# Nanobody mutants against a Eubacteriales acyl-CoA thioesterase

Target, acyl-CoA thioesterase from Eubacteriales: MEVKTQKDSYTVMTELVLSSHVNGSGRLFGGQLMSWMDIAGAICAKRHANCEVVTASAHQLEFFNPALPNDIIIITAEIYNVGRTSMKVHVNVSVEEYGKDRNKTIKTCSAVFVYVAIDKDGIKHQVPKLRLEDGTVLGKSE

Starting nanobody, numbered sequentially along the chain: DVQLVESGGGLVQPGGSLRLSCAASESISGIPYMAWYRQGPGEQRELVAVILIYDDTHYADSVKGRFTISRDNAKNMVYLLMSNLRPEDTAVYYCNRLGKGPWGQGTQVTVSS

Co-folded model of the target and the binder:
Amino acid sequence: MEVKTQKDSYTVMTELVLSSHVNGSGRLFGGQLMSWMDIAGAICAKRHANCEVVTASAHQLEFFNPALPNDIIIITAEIYNVGRTSMKVHVNVSVEEYGKDRNKTIKTCSAVFVYVAIDKDGIKHQVPKLRLEDGTVLGKSE
Amino acid sequence: DVQLVESGGGLVQPGGSLRLSCAASESISGIPYMAWYRQGPGEQRELVAVILIYDDTHYADSVKGRFTISRDNAKNMVYLLMSNLRPEDTAVYYCNRLGKGPWGQGTQVTVSS
């Protein structure tokens, strides 16, 4: 049975907020942001499962700060829990301050996305277990 | 470093219940994993339960159905509710960030027949 770590699937996406991405208030559309977050999460899940995945749900959506035109956003996706065929991915979004300290970011949004691994016939497929830093292994065999 | 202080241990009869507490020196709301471990006499420290950032839980097979891990982010507390205790649950219990950071002194649980 295959076992993977969080680093095996950790995903970072970078996007530039364009004027076409904003709503009438001049802020990034929530729908566009959710789409980017889902893409990052799906990539993370695909890297863990090494097969196709489908989005099952999104939960724990929290907005902290807006994203504005010309902002550079950093989207991170990290698997934190697995079931037999399912993967829970924590997706975090922050804004990189242009022209400032390279480590300076402003937390924008976070959510949990749940993905289910499927084979080419659309049937649920078992995913690798997840080994955490202390050696704890998460996941179900059945 | 987040400092974790265990408490709530004691002497209890088989079949009894006990609630352990873990007080954190800083906010725990963003910590991805909080865990309880235990170490019996002459044994290695073993994982008992884990609570994840969004309150998913995992338990060692030996305690499933009897122990419940929980947390209260407002009080910076993690709890382990132990029910139907058995002599083999006798150990020093530790709270930790899944093996990260320093271990506390632990809290002794003794289940005597």
């Amino acid at each position: 049975m295959e076992v993977k770590t969080q680093k095996d699937s950790y995903t970072v996406m970078t996007e530039l907020v364009l004027s076409s991405h904003v709503n009438g208030s001049g802020r990034l559309f929530g729908g566009q942001l959710m789409s980017w977050m889902d893409i990052a999460g799906a990539i993370c899940a695909k890297r863990h499962a090494n097969c196709e995945v489908v989005t099952a749900s999104a939960h724990q959506l929290e907005f902290f700060n807006p994203a504005l035109p010309n902002d550079i956003i950093i989207i991170t996706a990290e698997i934190y829990n697995v079931g037999r065929t399912s993967m829970k991915v924590h997706v975090n979004v922050s804004v990189e301050e242009y022209g400032k300290d390279r480590n300076k970011t402003i937390k924008t949004c976070s959510a949990v996305f749940v993905y289910v691994a499927i084979d080419k016939d659309g049937i649920k497929h078992q995913v690798p277990k997840l080994r955490l830093e202390d050696g704890t292994v998460l996941g179900k065999s059945e | 470093d987040v400092q974790l202080v265990e408490s709530g241990g004691g002497l209890v009869q088989p079949g009894g219940s006990l609630r352990l507490s873990c007080a954190a020196s800083e906010s725990i709301s963003g910590i991805p994993y909080m865990a309880w471990y235990r170490q019996g006499p002459g044994e290695q420290r073993e994982l008992v339960a884990v609570i994840l950032i969004y309150d998913d839980t995992h338990y060692a097979d030996s305690v499933k159905g009897r122990f419940t891990i929980s947390r209260d982010n407002a009080k910076n507390m993690v709890y382990l509710l132990m029910s139907n205790l058995r002599p083999e649950d006798t150990a020093v219990y530790y709270c930790n960030r899944l093996g990260k950071g320093p271990w506390g002194q632990g809290t002794q649980v003794t289940v005597s027949s």

All structures and binding effects here come from computation, not from experiment.

## Mutant 1

With Pro32Val in CDR1 and Ile53Leu in CDR2, computed binding went up sharply. Pro32 had made no steady contact, and Ile53 had only grazed target Tyr80. Both new side chains packed on Tyr80, and Leu53 also reached target His90. Binder Tyr33 joined them on Tyr80, while binder Tyr54 lost its contacts with both rings. Better hydrophobic coverage of Tyr80 probably explained the gain, and the pair became the working design.

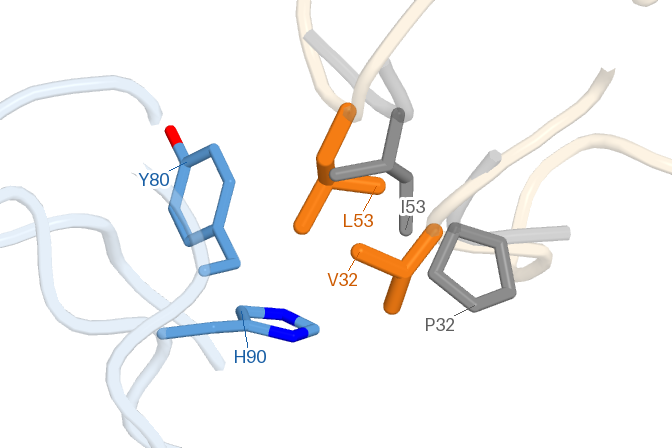
Pro32Val and Ile53Leu beside target Tyr80 and His90, with old side chains gray, new ones orange and target residues blue. Throughout, dashed lines are the polar contacts of just the one model drawn; the text follows the consensus of the predictions, so the two can differ.

## Mutant 2

Computed binding went down with the CDR2 swaps Leu52Asp and Tyr54Arg. Asp52 stayed on target Tyr80 but traded packing on Asn81 for a hydrogen bond. Arg54 kept target Gln60 and Val112 and added packing and a hydrogen bond at His59. The new bonds may not have repaid the cost of stripping water from two charged groups. The pair was dropped.

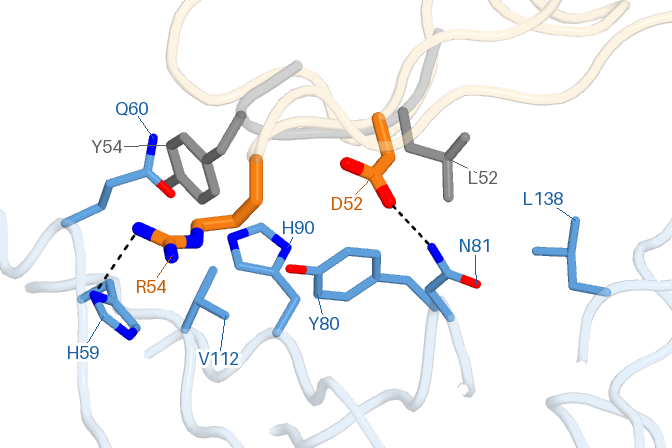
Leu52Asp and Tyr54Arg with target His59, Gln60, Tyr80, Asn81 and Val112.

## Mutant 3

Leu53Ile, paired with Leu98Phe in CDR3, sent computed binding far down. No reliable binding mode emerged, so new contacts could not be read. Leu53 had rested on target Tyr80 and His90, and Leu98 on target Leu132 and Asp134. Restoring isoleucine may have undone part of the earlier gain, though the bulky phenylalanine could also have interfered. Neither was kept.

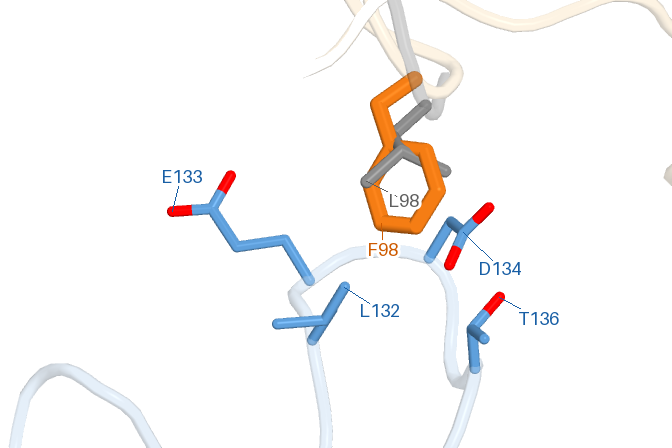
Leu98Phe near target Leu132, Glu133, Asp134 and Thr136.

## Mutant 4

The CDR1 swaps Val32Ile and Tyr33Ile brought computed binding down steeply and left the pose uncertain. Val32 had packed on target Tyr80. Tyr33 had packed on target Tyr80 and Leu132 and hydrogen-bonded to target Gln6 and the Tyr80 backbone. Isoleucine has neither ring nor hydroxyl, making position 33 the likelier cause. The working design stayed.

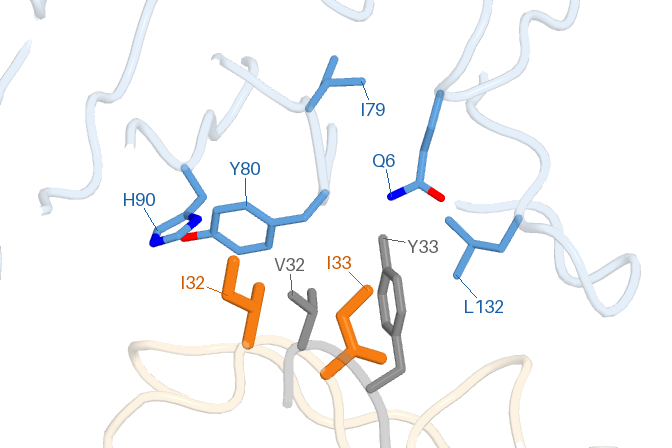
Val32Ile and Tyr33Ile near target Gln6, Tyr80 and Leu132.

## Mutant 5

For Tyr33Asn with Leu98Pro, computed binding went far down. The complex was too uncertain to show what replaced the old contacts. Asparagine can hydrogen-bond, but it was probably too short to span target Gln6, Tyr80 and Leu132 as tyrosine had. Proline's share could not be separated here, and the mutant was discarded.

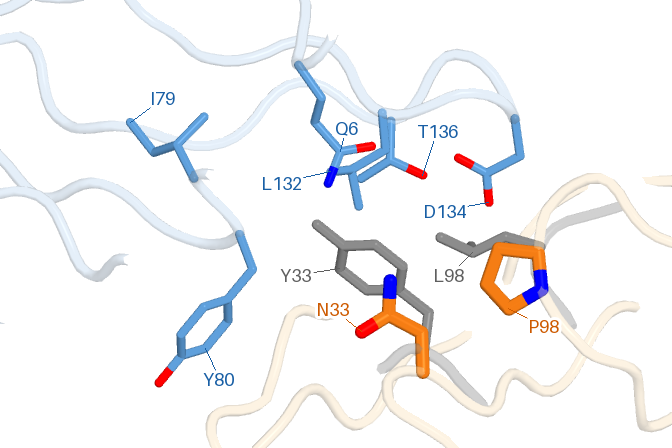
Tyr33Asn and Leu98Pro with target Gln6, Tyr80, Leu132 and Asp134.

## Mutant 6

Leu98Pro alone made computed binding go up. Proline gave up leucine's contact with target Leu132 but stayed on Asp134, where the binder's framework Tyr37 now packed too. Its compact, rigid ring may have helped the binder settle against this target loop. The result also pointed to Tyr33Asn as the problem in mutant 5. Pro98 entered the working design.

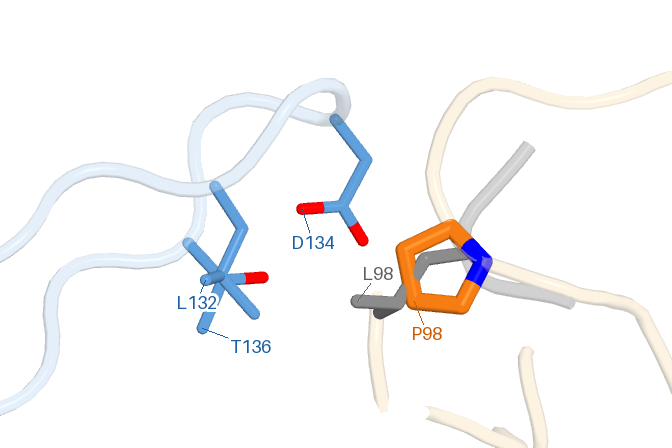
Leu98Pro beside target Leu132, Asp134 and Thr136.

## Mutant 7

Computed binding went down heavily with Tyr54His and the CDR3 swap Gly99Ser. Tyr54 had packed on target Gln60 and Val112, while Gly99 had only brushed target Glu133 and Asp134. Histidine may have covered Val112 poorly, but without a dependable pose the cause remained open. Both swaps were set aside.

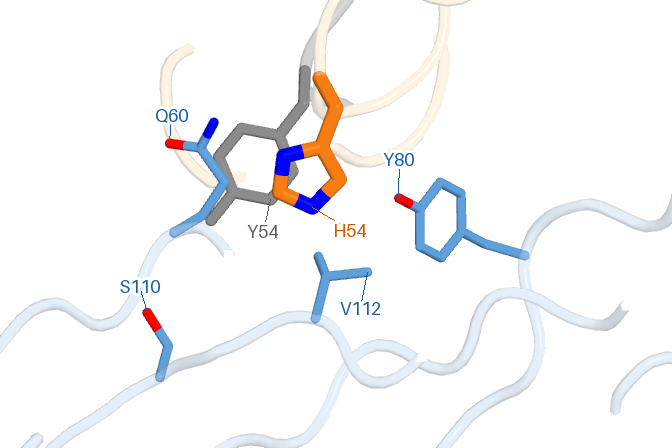
Tyr54His, laid onto the earlier design's pose, near target Gln60, Tyr80 and Val112.

## Mutant 8

After Leu53Tyr, computed binding went down. Tyrosine packed on the same target residues as leucine, Tyr80 and His90, so the contacts did not explain the loss. A large, flat side chain may have fitted those two rings less well. Leu53 was retained.

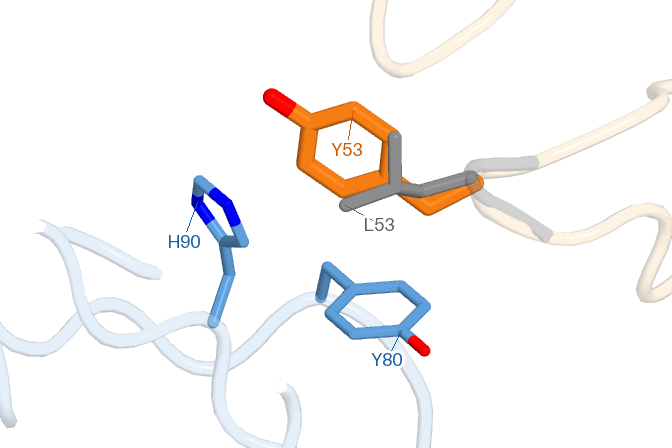
Leu53Tyr against target Tyr80 and His90.

## Mutant 9

Combining Leu53Ile with Pro98Asn drove computed binding far down. The leucine on target Tyr80 and His90 and the proline on target Asp134 were both gone, and no credible pose remained. As in mutant 3, isoleucine's branch near the backbone may have limited its reach, although it was not tested alone. The working design was unchanged.

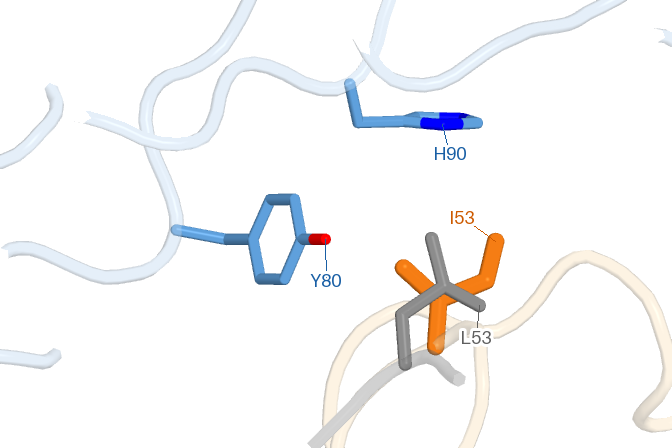
Leu53Ile beside target Tyr80 and His90.

## Mutant 10

Tyr54Trp and His58Arg, both in CDR2, took computed binding down by a wide margin. Tyr54 had lain on target Gln60 and Val112, and His58 on target Leu138. Tryptophan added bulk and arginine brought charge to a greasy contact, but the model was too uncertain to implicate either. Neither was carried forward.

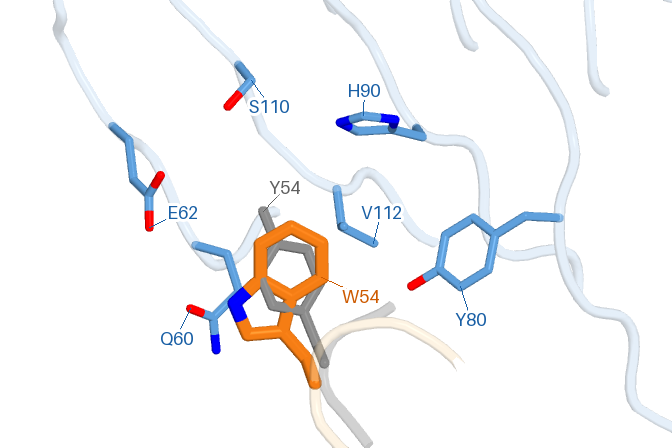
Tyr54Trp, placed on the earlier design's pose, near target Gln60, His90 and Val112.

## Mutant 11

With Leu52Met and Tyr54Met, computed binding went up. Met52 kept target Tyr80 and Asn81 and extended to Leu138. Met54 kept target Gln60 and Val112 and added His59, while binder Leu53 also reached Val112. Flexible, nonpolar side chains seemed to suit these target strands, outweighing a lost salt bridge between binder Lys100 and target Glu133. The pair joined the working design.

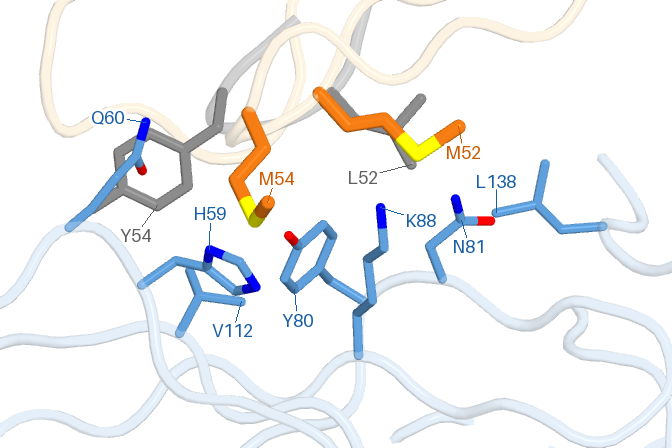
Leu52Met and Tyr54Met with target His59, Gln60, Tyr80, Asn81, Val112 and Leu138.

## Mutant 12

Computed binding went far down when Tyr33Trp was joined by Pro98Val. The nanobody could not be placed with confidence. Tryptophan is aromatic, but it is larger and lacks the hydroxyl that probably linked Tyr33 to target Gln6 and the Tyr80 backbone. Losing proline at target Asp134 may have added to the cost. The mutant was dropped.

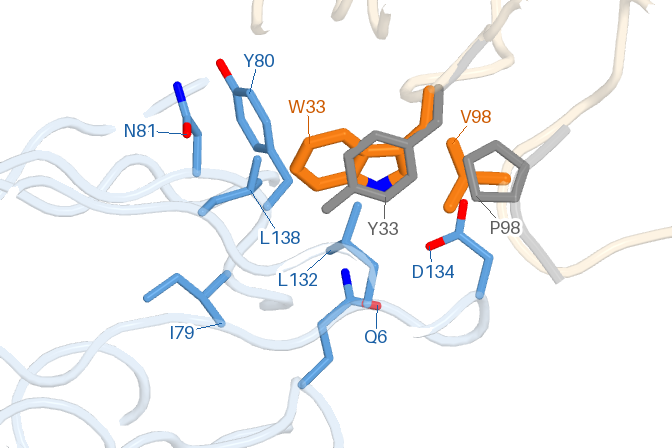
Tyr33Trp and Pro98Val, overlaid on the earlier design's pose, near target Gln6, Tyr80, Leu132 and Asp134.

## Mutant 13

Under Met52Ala and Met54Leu, computed binding went down sharply. Ala52 still touched target Tyr80 but no longer reached Asn81 or Leu138, whereas Leu54 kept His59, Gln60 and Val112. Binder Leu53 gained a hydrogen bond to the Tyr80 backbone, and binder Tyr37 stopped packing on target Asp134. The shortened side chain at 52 looked like the main cost, and both methionines stayed.

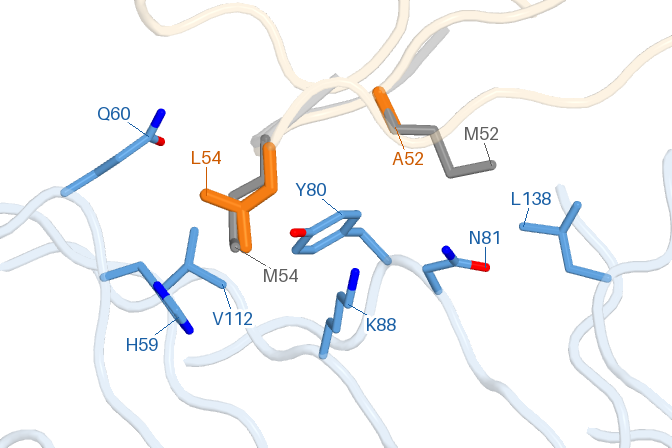
Met52Ala and Met54Leu with target His59, Gln60, Tyr80, Asn81, Val112 and Leu138.

## Mutant 14

Tyr33Phe made computed binding go down. The ring still packed on target Tyr80 and Leu132 and touched Gln6, but the hydrogen bonds to Gln6 and the Tyr80 backbone vanished. This isolated the hydroxyl's contribution. The pose survived, suggesting that the ring did useful work too. Tyr33 was kept.

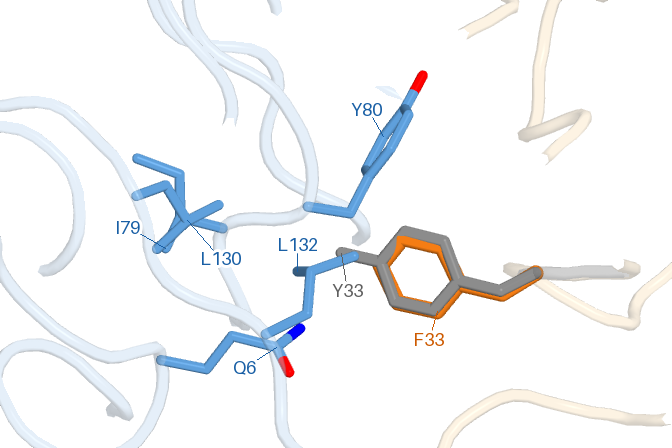
Tyr33Phe beside target Gln6, Tyr80 and Leu132.

## Mutant 15

The CDR3 swaps Pro98Leu and Gly99Arg left computed binding about level. Leu98 regained target Leu132 while staying on Asp134, and binder Tyr37 lost its packing on Asp134. Arg99 packed on that aspartate without forming a salt bridge, perhaps offsetting the loss of proline. The working design did not change.

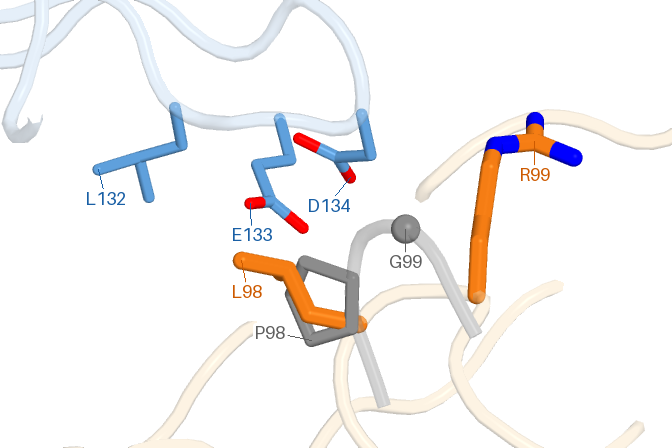
Pro98Leu and Gly99Arg near target Leu132, Glu133 and Asp134.

## Mutant 16

Met52Arg with Met54Leu pushed computed binding far down and gave no trustworthy pose. Met52 had covered target Tyr80, Asn81 and Leu138. Arginine had the length, but its charge probably suited that patch poorly, especially with target Lys88 nearby. Leu54 had preserved methionine's contacts in mutant 13, making it the weaker suspect. Neither swap was adopted.

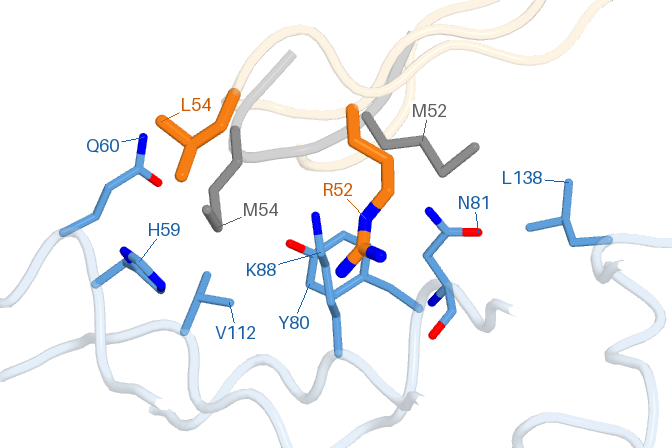
Met52Arg and Met54Leu, set on the earlier design's pose, near target His59, Tyr80, Asn81, Lys88 and Leu138.

## Mutant 17

With Met54Leu alone, computed binding held roughly steady. Leucine packed on target His59, Gln60 and Val112 just as methionine had, and binder Leu53 gained a hydrogen bond to the target's Tyr80 backbone. This tolerance pointed to position 52 as the source of the losses in mutants 13 and 16. Met54 remained in the working design.

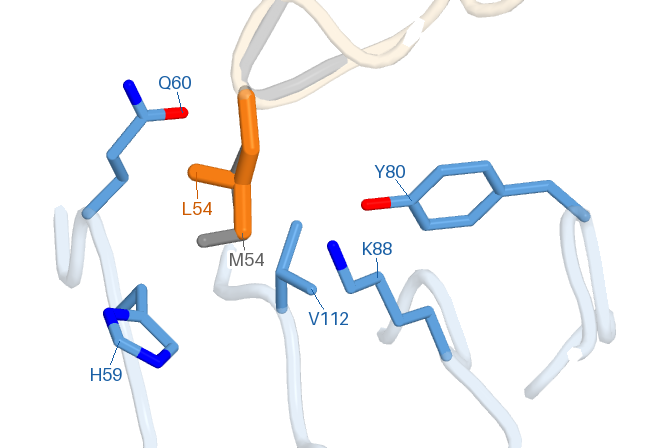
Met54Leu against target His59, Gln60 and Val112.

## Mutant 18

Computed binding went down steeply for Tyr33Val with Gly99Arg, and the pose was unresolved. Valine could supply neither tyrosine's ring on target Tyr80 and Leu132 nor its hydrogen bonds. Arg99 had been tolerated in mutant 15, albeit beside Leu98, so position 33 was the likelier cause. The pair was not kept.

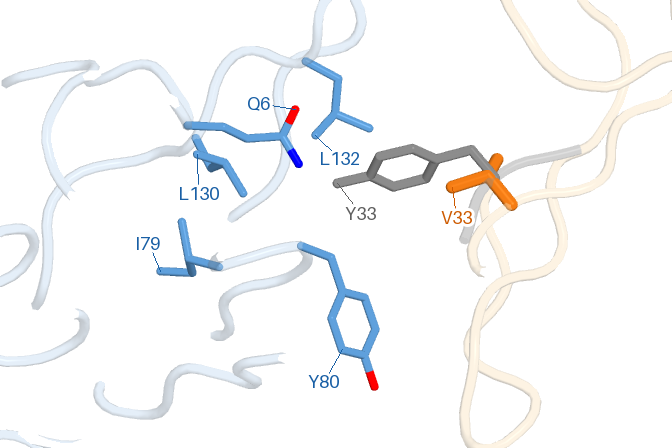
Tyr33Val near target Gln6, Tyr80 and Leu132.

## The final design

Mutant 11 was the best overall, carrying Pro32Val, Leu52Met, Ile53Leu, Tyr54Met and Leu98Pro. Its computed binding was far above that of the start, and its interface was predicted with confidence.

Final sequence: DVQLVESGGGLVQPGGSLRLSCAASESISGIVYMAWYRQGPGEQRELVAVIMLMDDTHYADSVKGRFTISRDNAKNMVYLLMSNLRPEDTAVYYCNRPGKGPWGQGTQVTVSS

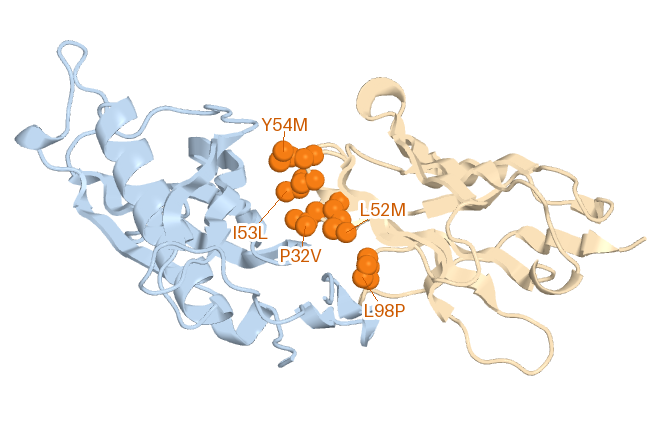
The final complex, with the target pale blue, the binder pale orange and the side chains changed from the start as orange spheres.

## What this target wants

The predictions favored close packing around target Tyr80, supplied by binder Val32, Tyr33, Met52 and Leu53. Position 33 called for tyrosine, with both its ring and its hydrogen bonds to target Gln6 and the Tyr80 backbone. Position 52 favored a long nonpolar side chain reaching target Asn81 and Leu138. Leucine suited 53, against target His90, and methionine or leucine suited 54, over target His59, Gln60 and Val112.

At the target's Asp134 loop, the predictions favored proline at binder position 98 alongside the hydrogen bond from framework Tyr37, though Leu98 with Arg99 did about as well. Binder Asp56 held target Asn81 and formed a salt bridge with Lys88, while binder Leu47 and His58 covered target Thr136 and Leu138. None of these supporting residues was varied alone.

The predictions argued against replacing Tyr33, shrinking or charging position 52, and using isoleucine or tyrosine at 53. Arginine, histidine and tryptophan at 54, and phenylalanine, asparagine and valine at 98, appeared only in losing pairs, so the case against them was less direct.